# A nanobody at an aromatic patch of dUTPase

A tyrosine on one helix of dUTPase lies at the middle of the site examined here, flanked by a loop bearing a tryptophan and a phenylalanine. The binder is a nanobody that meets this surface with its CDR loops and framework. All structures and binding outcomes below come from computation, not from experiment.

Target sequence: MISKDIDLIKEMLQMQAKLDEAIMKEYGLEEIEEEKLNMAILDEIGELTHELKANWCWWKKTQAPVDDAKVLEELVDVWHFILSYTNKFNDGVSMFDTGVVYFNQDYEFYSSKMNFDKTAFTNMLSMLIESWFDRLAVLTVITEHLGFTIEQVYSAYCDKNKVNYQRLESGY

Starting nanobody: DVQLQESGGGLVQAGGSLRLSCAASGSTLRFYRQGWWRQAPGKEREFVARIDFRGIIILADSVKGRFTISIDSAENTLALQMNRLKPEDTAVYYCFAQRKSNYWGQGTQVTVSS

A model of the two together, with the target as the first chain:
């Protein structure tokens, strides 16, 4: 994975950590429960797969084609929670302090598996709530499989992060 | 809380072998991703080998064919068998274990003389 994409992911981790801190202060929370965070991830996976329905729903004869803009929108919501999980349970930006070695190894492994194994996409979606240490690498592979670049995700994430701060300020 | 302690380092001549061990206390290492990193004086820490609970093994290119990583579940230990050692393998070797939190050992010195 190229160094620019790694830098963008690190930046999103930092932005998410600041947003999560602001949310926790607003609501008087000392911690985010892992199980509740996993339920939020699962919910957003459902929204994402719904937008991909034309690719998998064999029992509907007429379907609108996949809307890439809506897919990206739901994908960014998945990124939001995976970034939060990574910060809370996988040492966040610090996971890159020993170099990018583990992330790149995971990314290369899952990229290869996605190309080889026809069941890999569904299995990797489930890993976003089941795995302990490679969710971010898996999500990066899923993102590219869906036809998006990390730059596209970063741009959409920044827009969503701004909206989340606006909601927090308005008493959301 | 996991505590990691390396052993088995020392001085060895080029072409020789050493076996490093990493004993864990405070928890079993089931469901962990475990590995070895090393740091030579004046250099950055570099990856050597990793193994996870699924049995996936990754070795650095520089040690493939010479080093073997394994887990002894009965003894709750991680091992690194180092064969055909070279002077460039000289470093402090660190045990690493990961699940939700990251744990490092204190390091053990390996010195390979020419």
């Amino acid at each position: 994975m190229i160094s620019k994409d790694i830098d963008l992911i690190k930046e999103m981790l930092q932005m998410q950590a600041k947003l999560d801190e602001a949310i926790m202060k607003e609501y008087g929370l000392e911690e985010i429960e892992e199980e509740k965070l996993n339920m939020a991830i699962l919910d957003e996976i459902g929204e994402l797969t719904h937008e991909l329905k034309a690719n998998w729903c064999w029992w509907k004869k007429t379907q609108a084609p996949v809307d890439d803009a809506k897919v990206l929108e739901e994908l960014v919501d998945v990124w939001h929670f995976i970034l939060s999980y990574t910060n809370k349970f996988n040492d966040g930006v610090s996971m890159f302090d020993t170099g990018v070695v583990y992330f790149n190894q995971d990314y290369e492994f899952y990229s290869s598996k996605m190309n080889f194994d026809k069941t890999a996409f569904t299995n990797m979606l489930s890993m976003l709530i089941e795995s302990w240490f490679d969710r971010l690498a898996v999500l990066t592979v899923i993102t590219e499989h869906l036809g998006f670049t990390i730059e596209q995700v970063y741009s959409a994430y920044c827009d969503k992060n701004k909206v989340n701060y606006q909601r927090l300020e308005s008493g959301y | 809380d996991v505590q990691l302690q390396e052993s088995g380092g020392g001085l060895v001549q080029a072409g020789g072998s050493l076996r490093l061990s990493c004993a864990a206390s405070g928890s079993t290492l089931r469901f962990y991703r475990q590995g070895w990193w090393r740091q030579a004086p004046g250099k950055e820490r570099e990856f050597v080998a990793r193994i996870d609970f699924r049995g996936i093994i990754i070795l650095a290119d520089s040690v493939k064919g010479r080093f073997t990583i394994s887990i002894d579940s009965a003894e709750n230990t991680l091992a690194l068998q180092m064969n055909r050692l070279k002077p460039e393998d000289t470093a402090v070797y660190y045990c690493f274990a990961q699940r939700k939190s990251n744990y490092w050992g204190q390091g053990t010195q390996v010195t390979v003389s020419s």

Numbering is sequential along each chain rather than by antibody convention. The central tyrosine is target Tyr102, and the binder's Trp37, Phe47 and Phe96 gather around it. Each variant changes the template, meaning the best binder so far.

## R33M and N102E

Benchmarked against the starting template, the R33M/N102E variant ranks higher for predicted binding. In CDR1, Met33 gives up the arginine's salt bridge to target Asp106 but still lies against target Tyr102 and Phe133, rings that suit a flexible, nonpolar side chain. In CDR3, Asn102 only grazes target Asp91, whereas Glu102 hydrogen-bonds to target Thr98 and Tyr102. Either change may be responsible, and both enter the template.

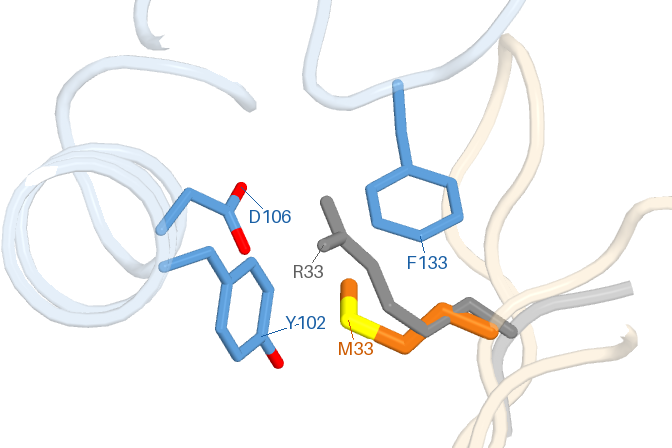
R33M beside target Tyr102, Asp106 and Phe133, with the old side chain gray, the new one orange and target residues blue. Throughout, dashed lines are the polar contacts of just the one model drawn; only those that persist from model to model count as bonds in the text.

## F96L and R99Q

The sequence containing F96L and R99Q, both in CDR3, is predicted to bind far more loosely. Leu96 still meets target Tyr102, but without an aromatic face, and binder Glu102 loses its hydrogen bond to that tyrosine. Gln99 rests against target Phe133, which Arg99 only brushes. A poorer fit around the tyrosine is the plausible cost.

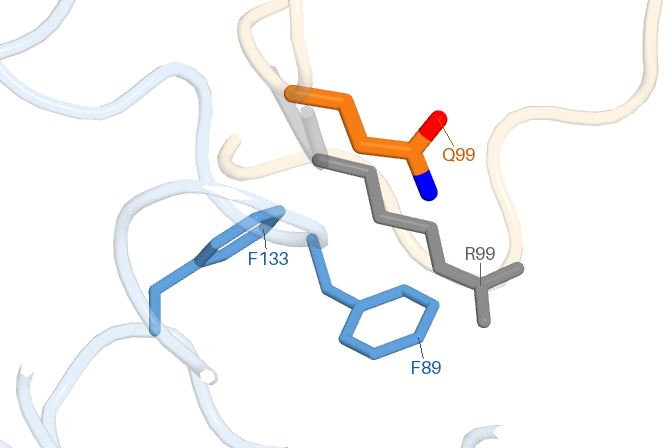
R99Q near target Phe89 and Phe133, with the old binder laid onto the new pose.

## I58V and F96L

As far as predicted binding goes, I58V with F96L is strongly detrimental. Val58 in CDR2 preserves the contact with target Gln105, although binder Ile56 leaves target Phe109. Leu96 hardly reaches target Tyr102, and the hydrogen bond from binder Glu102 to that ring's hydroxyl again disappears. As the change shared with the previous variant, F96L is the likelier cause.

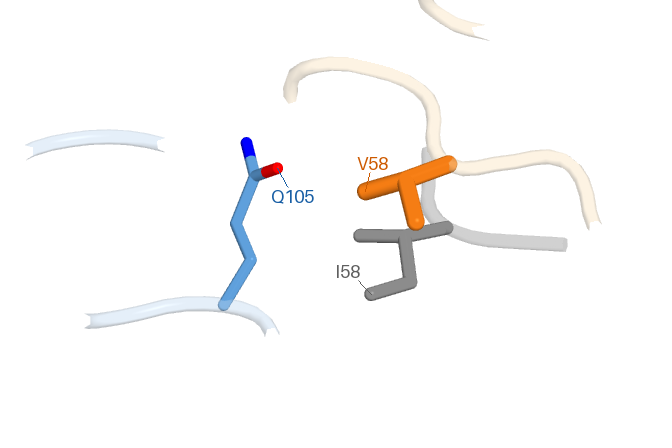
I58V beside target Gln105.

## R99T and E102M

R99T with E102M weakens modelled binding. Thr99 loses even the arginine's light touch on the target. Met102 cannot reproduce the glutamate's hydrogen bonds to target Thr98 and Tyr102, and only skims the latter. Either loss could contribute.

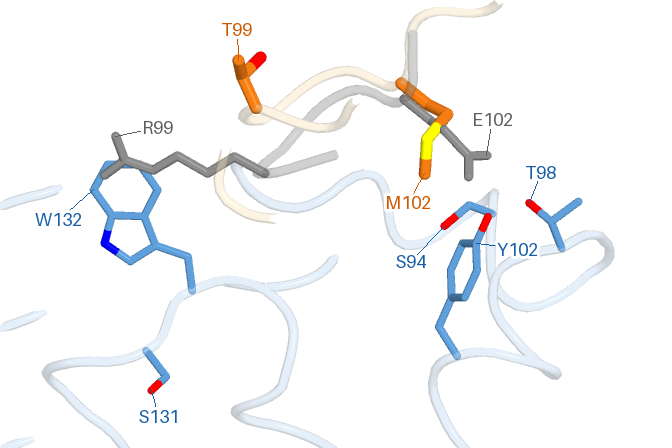
E102M and R99T with target Thr98, Tyr102 and Trp132.

## Q98V and S101K

Q98V and S101K render the binder stickier in the prediction. Gln98 in CDR3 merely brushes target Tyr102 and Phe133, while Val98 settles against target Val93, a compact nonpolar pairing. Lys101 grazes target Gly92, where the serine makes no lasting contact, and binder Glu102 now lies against that glycine too. CDR3 seems better seated on this target loop, and both changes join the template.

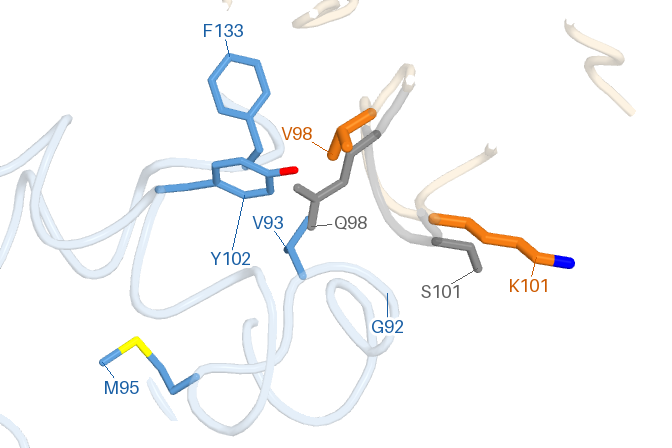
Q98V and S101K with target Gly92, Val93, Tyr102 and Phe133.

## R30S and K100R

The R30S/K100R variant ranks about level with the template for predicted binding. Position 30 in CDR1 has no stable target contact with either side chain. Arg100 in CDR3 does what the lysine does, pairing its charge with target Glu34 and lying against target Trp132. The template stays as it is.

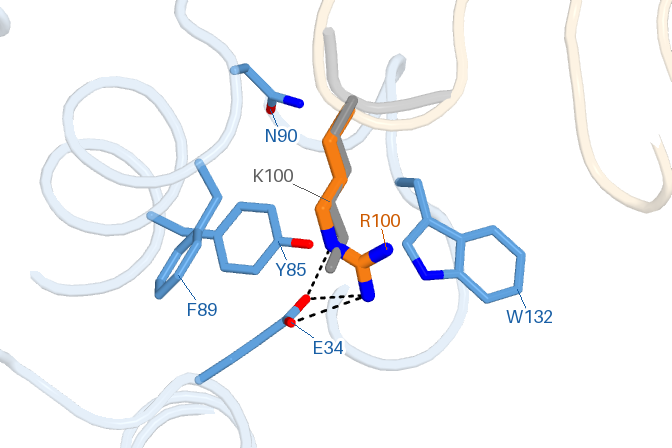
K100R with target Glu34 and Trp132.

## Q34M and K100R

With Q34M and K100R, the binder is expected to hold the target more loosely. Arg100 keeps the salt bridge to target Glu34, but moves from Trp132 to Phe89 and forms backbone hydrogen bonds with target Asp91 and Gly92. Binder Phe53 and Arg99 lose their aromatic partners. Since K100R is tolerated in the previous variant, suspicion falls on Q34M in CDR1, perhaps acting indirectly, as neither residue there engages the target.

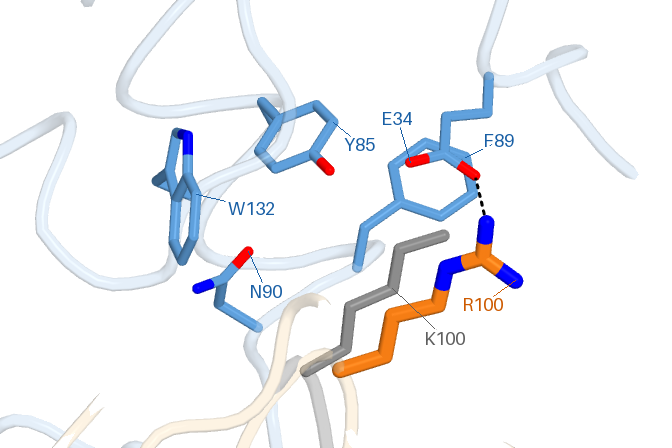
K100R with target Glu34, Phe89 and Trp132.

## F53N and R99D

For computed binding, F53N with R99D is roughly neutral. Asn53 in CDR2 abandons the phenylalanine's contact with target Phe133, and Asp99 scarcely reaches target Trp132, against which Arg99 now rests in the template. However, binder Tyr32 comes to cover both rings and hydrogen-bonds to target Asp134, which may compensate. Neither change is kept.

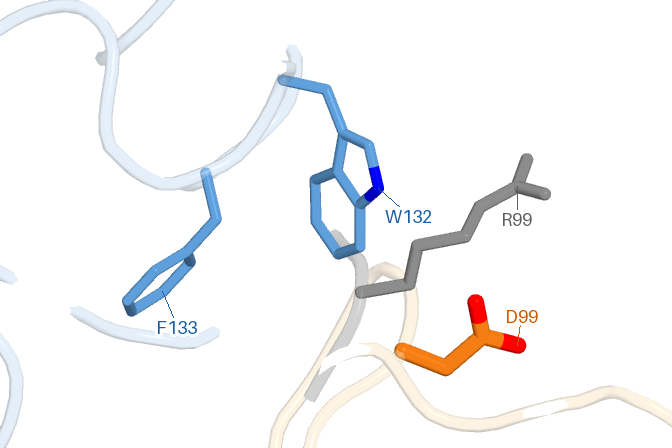
R99D near target Trp132 and Phe133.

## M33N and I56K

M33N and I56K together reduce predicted affinity. Lys56 in CDR2 retains the isoleucine's contact with target Phe109, adding salt bridges to target Asp106 and Asp134 and a hydrogen bond to Tyr110. But the shorter, polar Asn33 loses target Tyr102, binder Asp52 sits near the like charge of target Asp134, and several nonpolar contacts lapse. The new ion pairs apparently do not repay these costs.

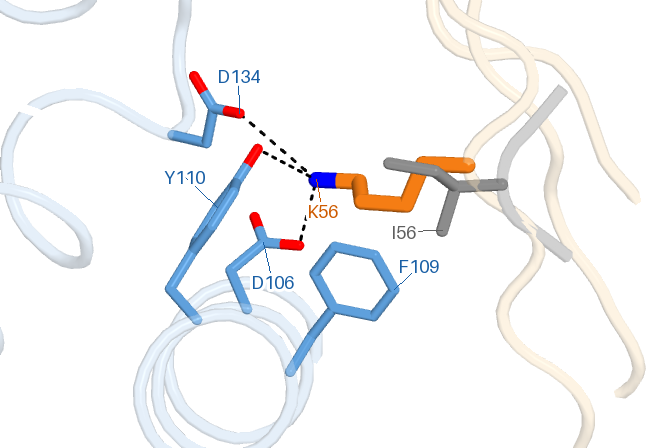
I56K among target Asp106, Phe109, Tyr110 and Asp134.

## I58H and E102W

I58H and E102W make the binder much less sticky in the model. His58 keeps target Gln105 and also reaches Phe109. Trp102 trades the glutamate's hydrogen bonds for contact with target Asp91, Met95 and Tyr102. Its bulk may pry neighbors away, since binder Trp37, Val98 and Trp104 lose target Val101, Val93 and Thr98, respectively.

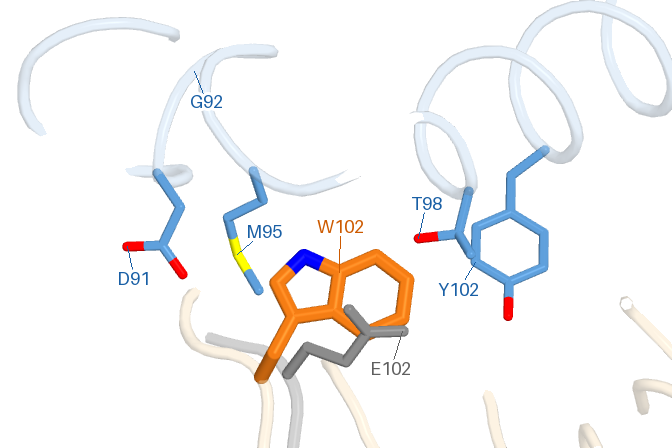
E102W with target Asp91, Met95, Thr98 and Tyr102.

## M33R and V98I

Set against the template, the M33R/V98I variant ranks lower for predicted binding. Arg33 regains the salt bridge to target Asp106 but loses the methionine's contact with target Tyr102. The longer Ile98 meets that tyrosine instead of target Val93. The result fits a preference for methionine at 33, valine at 98, or both.

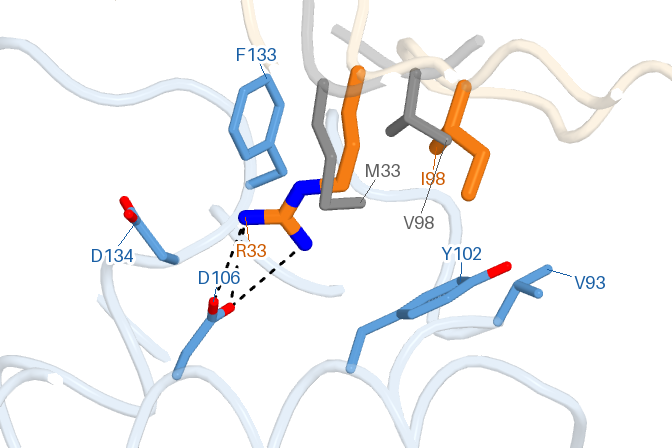
M33R and V98I with target Val93, Tyr102, Asp106 and Phe133.

## F96W and R99K

The sequence carrying F96W and R99K is modelled as a far looser binder. Lys99 preserves both the positive charge and the contact with target Trp132. Trp96 still meets target Tyr102, but framework Phe47 no longer does. The larger ring probably disturbs the fit around the tyrosine, suggesting that aromatic character alone is not enough.

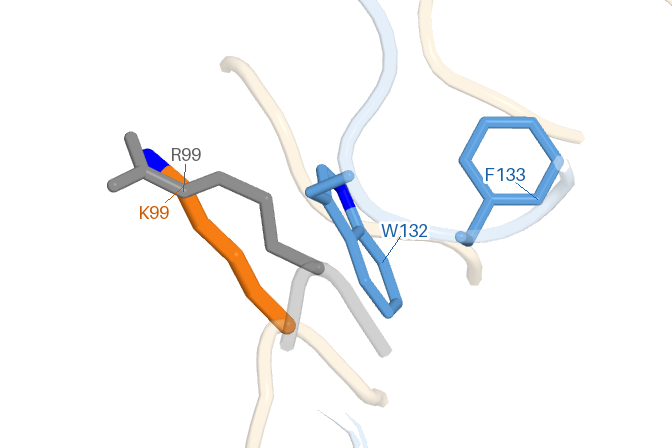
R99K beside target Trp132 and Phe133.

## R54T and R99I

R54T with R99I is detrimental to predicted binding. Ile99 maintains contact with target Trp132, but Thr54 in CDR2, short and uncharged, forfeits the arginine's salt bridge to target Asp134. Binder Tyr32 takes up that aspartate, while binder Phe53 leaves target Phe133 and Val98 leaves target Val93. The missing salt bridge may be only part of the cost.

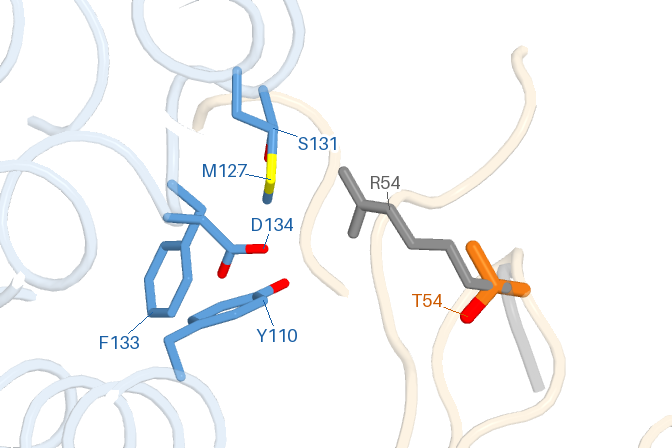
R54T with target Tyr110, Phe133 and Asp134.

## F96A and R99F

F96A and R99F weaken computed binding. Ala96 is too short to do more than graze target Tyr102. Phe99 takes over the arginine's contact with target Trp132, from which binder Lys100 withdraws. The penalty is milder than in the Leu96 and Trp96 variants, which the contacts do not readily explain.

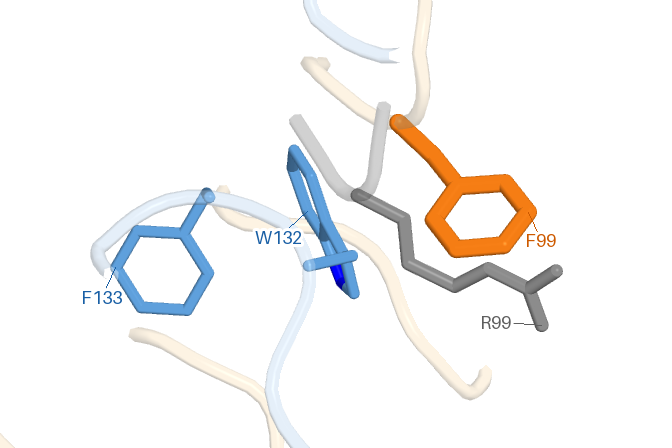
R99F beside target Trp132 and Phe133.

## K100G and E102A

K100G and E102A leave the binder about as sticky as before in the prediction. Gly100 surrenders the lysine's contacts with target Glu34 and Trp132, and Ala102 cannot hydrogen-bond to target Thr98 or Tyr102. Yet Gly100 forms a backbone hydrogen bond with target Gly92, which binder Ala102 and Val98 also touch. Close approach of the backbones may substitute for the side-chain bonds. The template is retained.

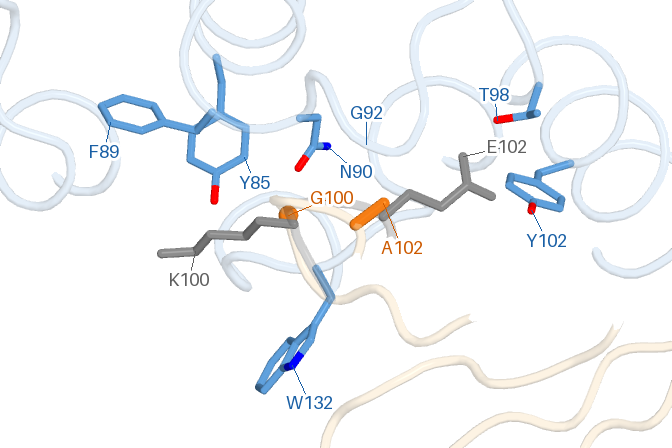
K100G and E102A with target Gly92, Thr98, Tyr102 and Trp132.

## V98F and R99V

The V98F/R99V variant falls below the template in predicted binding. Phe98 keeps target Val93 and extends to target Phe133, which binder Phe53 vacates. Val99 loses target Trp132, though binder Tyr32 moves against both rings. The larger residue at 98 may be rearranging contacts more than adding to them.

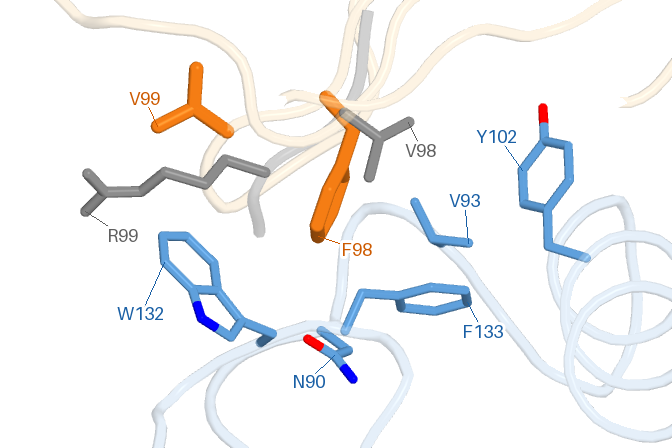
V98F and R99V with target Val93, Trp132 and Phe133.

## F53W and F96R

With F53W and F96R, binding is predicted to be far looser. Trp53 spans target Trp132 as well as Phe133. Arg96 stays against target Tyr102 and hydrogen-bonds to target Thr98, but binder Glu102 loses its bond to that threonine, and binder Val98 slips off target Val93. A charge among the central aromatic rings is the more probable liability.

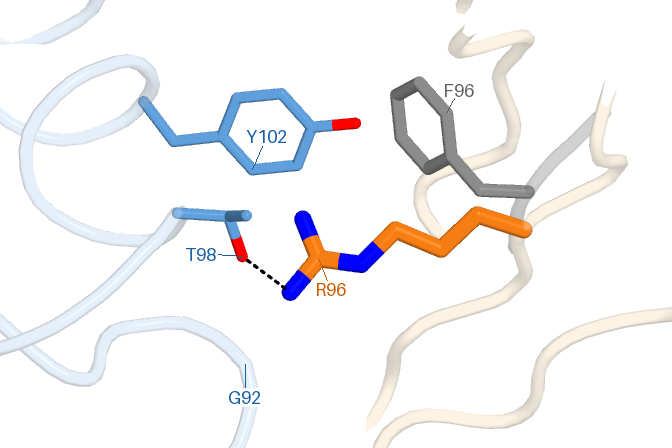
F96R with target Gly92, Thr98 and Tyr102.

## What the target wants from a binder

The best design carries R33M, Q98V, S101K and N102E. It is predicted to bind far better than the starting nanobody, with a confidently modelled interface.

Final sequence: DVQLQESGGGLVQAGGSLRLSCAASGSTLRFYMQGWWRQAPGKEREFVARIDFRGIIILADSVKGRFTISIDSAENTLALQMNRLKPEDTAVYYCFAVRKKEYWGQGTQVTVSS

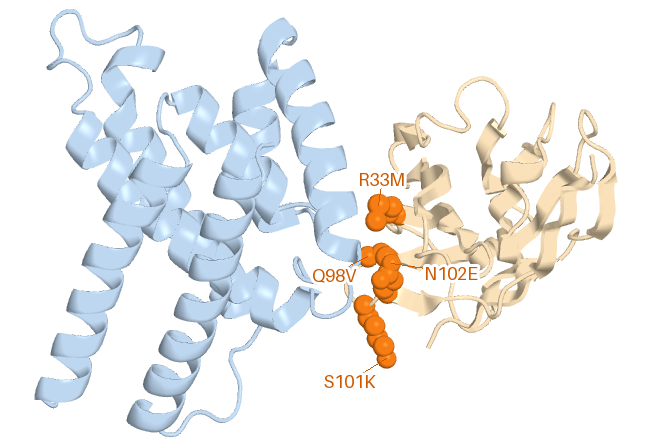
The final complex, with the target pale blue, the binder pale orange and side chains that differ from the start as orange spheres.

The predictions favor a snug, largely nonpolar enclosure of target Tyr102 by binder Met33, Trp37, Phe47 and Phe96. Phenylalanine at 96 is the clearest preference: every variant replacing it fares worse, although each includes a second change. Compact valine at binder position 98 suits target Val93, and Ile56 and Ile58 cover target Phe109 and Gln105. Glutamate at binder position 102 supplies hydrogen bonds, though alanine is tolerated alongside Gly100.

At the rim, the favored design sets binder Arg50, Arg54 and Lys100 against target Asp106, Asp134 and Glu34, but the last pairing appears replaceable. Target Trp132 and Phe133 accept more than one arrangement of covering side chains. The models discourage bulkier residues at binder positions 96, 98 and 102, charge at 96, and extra salt bridges gained at the expense of the fit around the central tyrosine.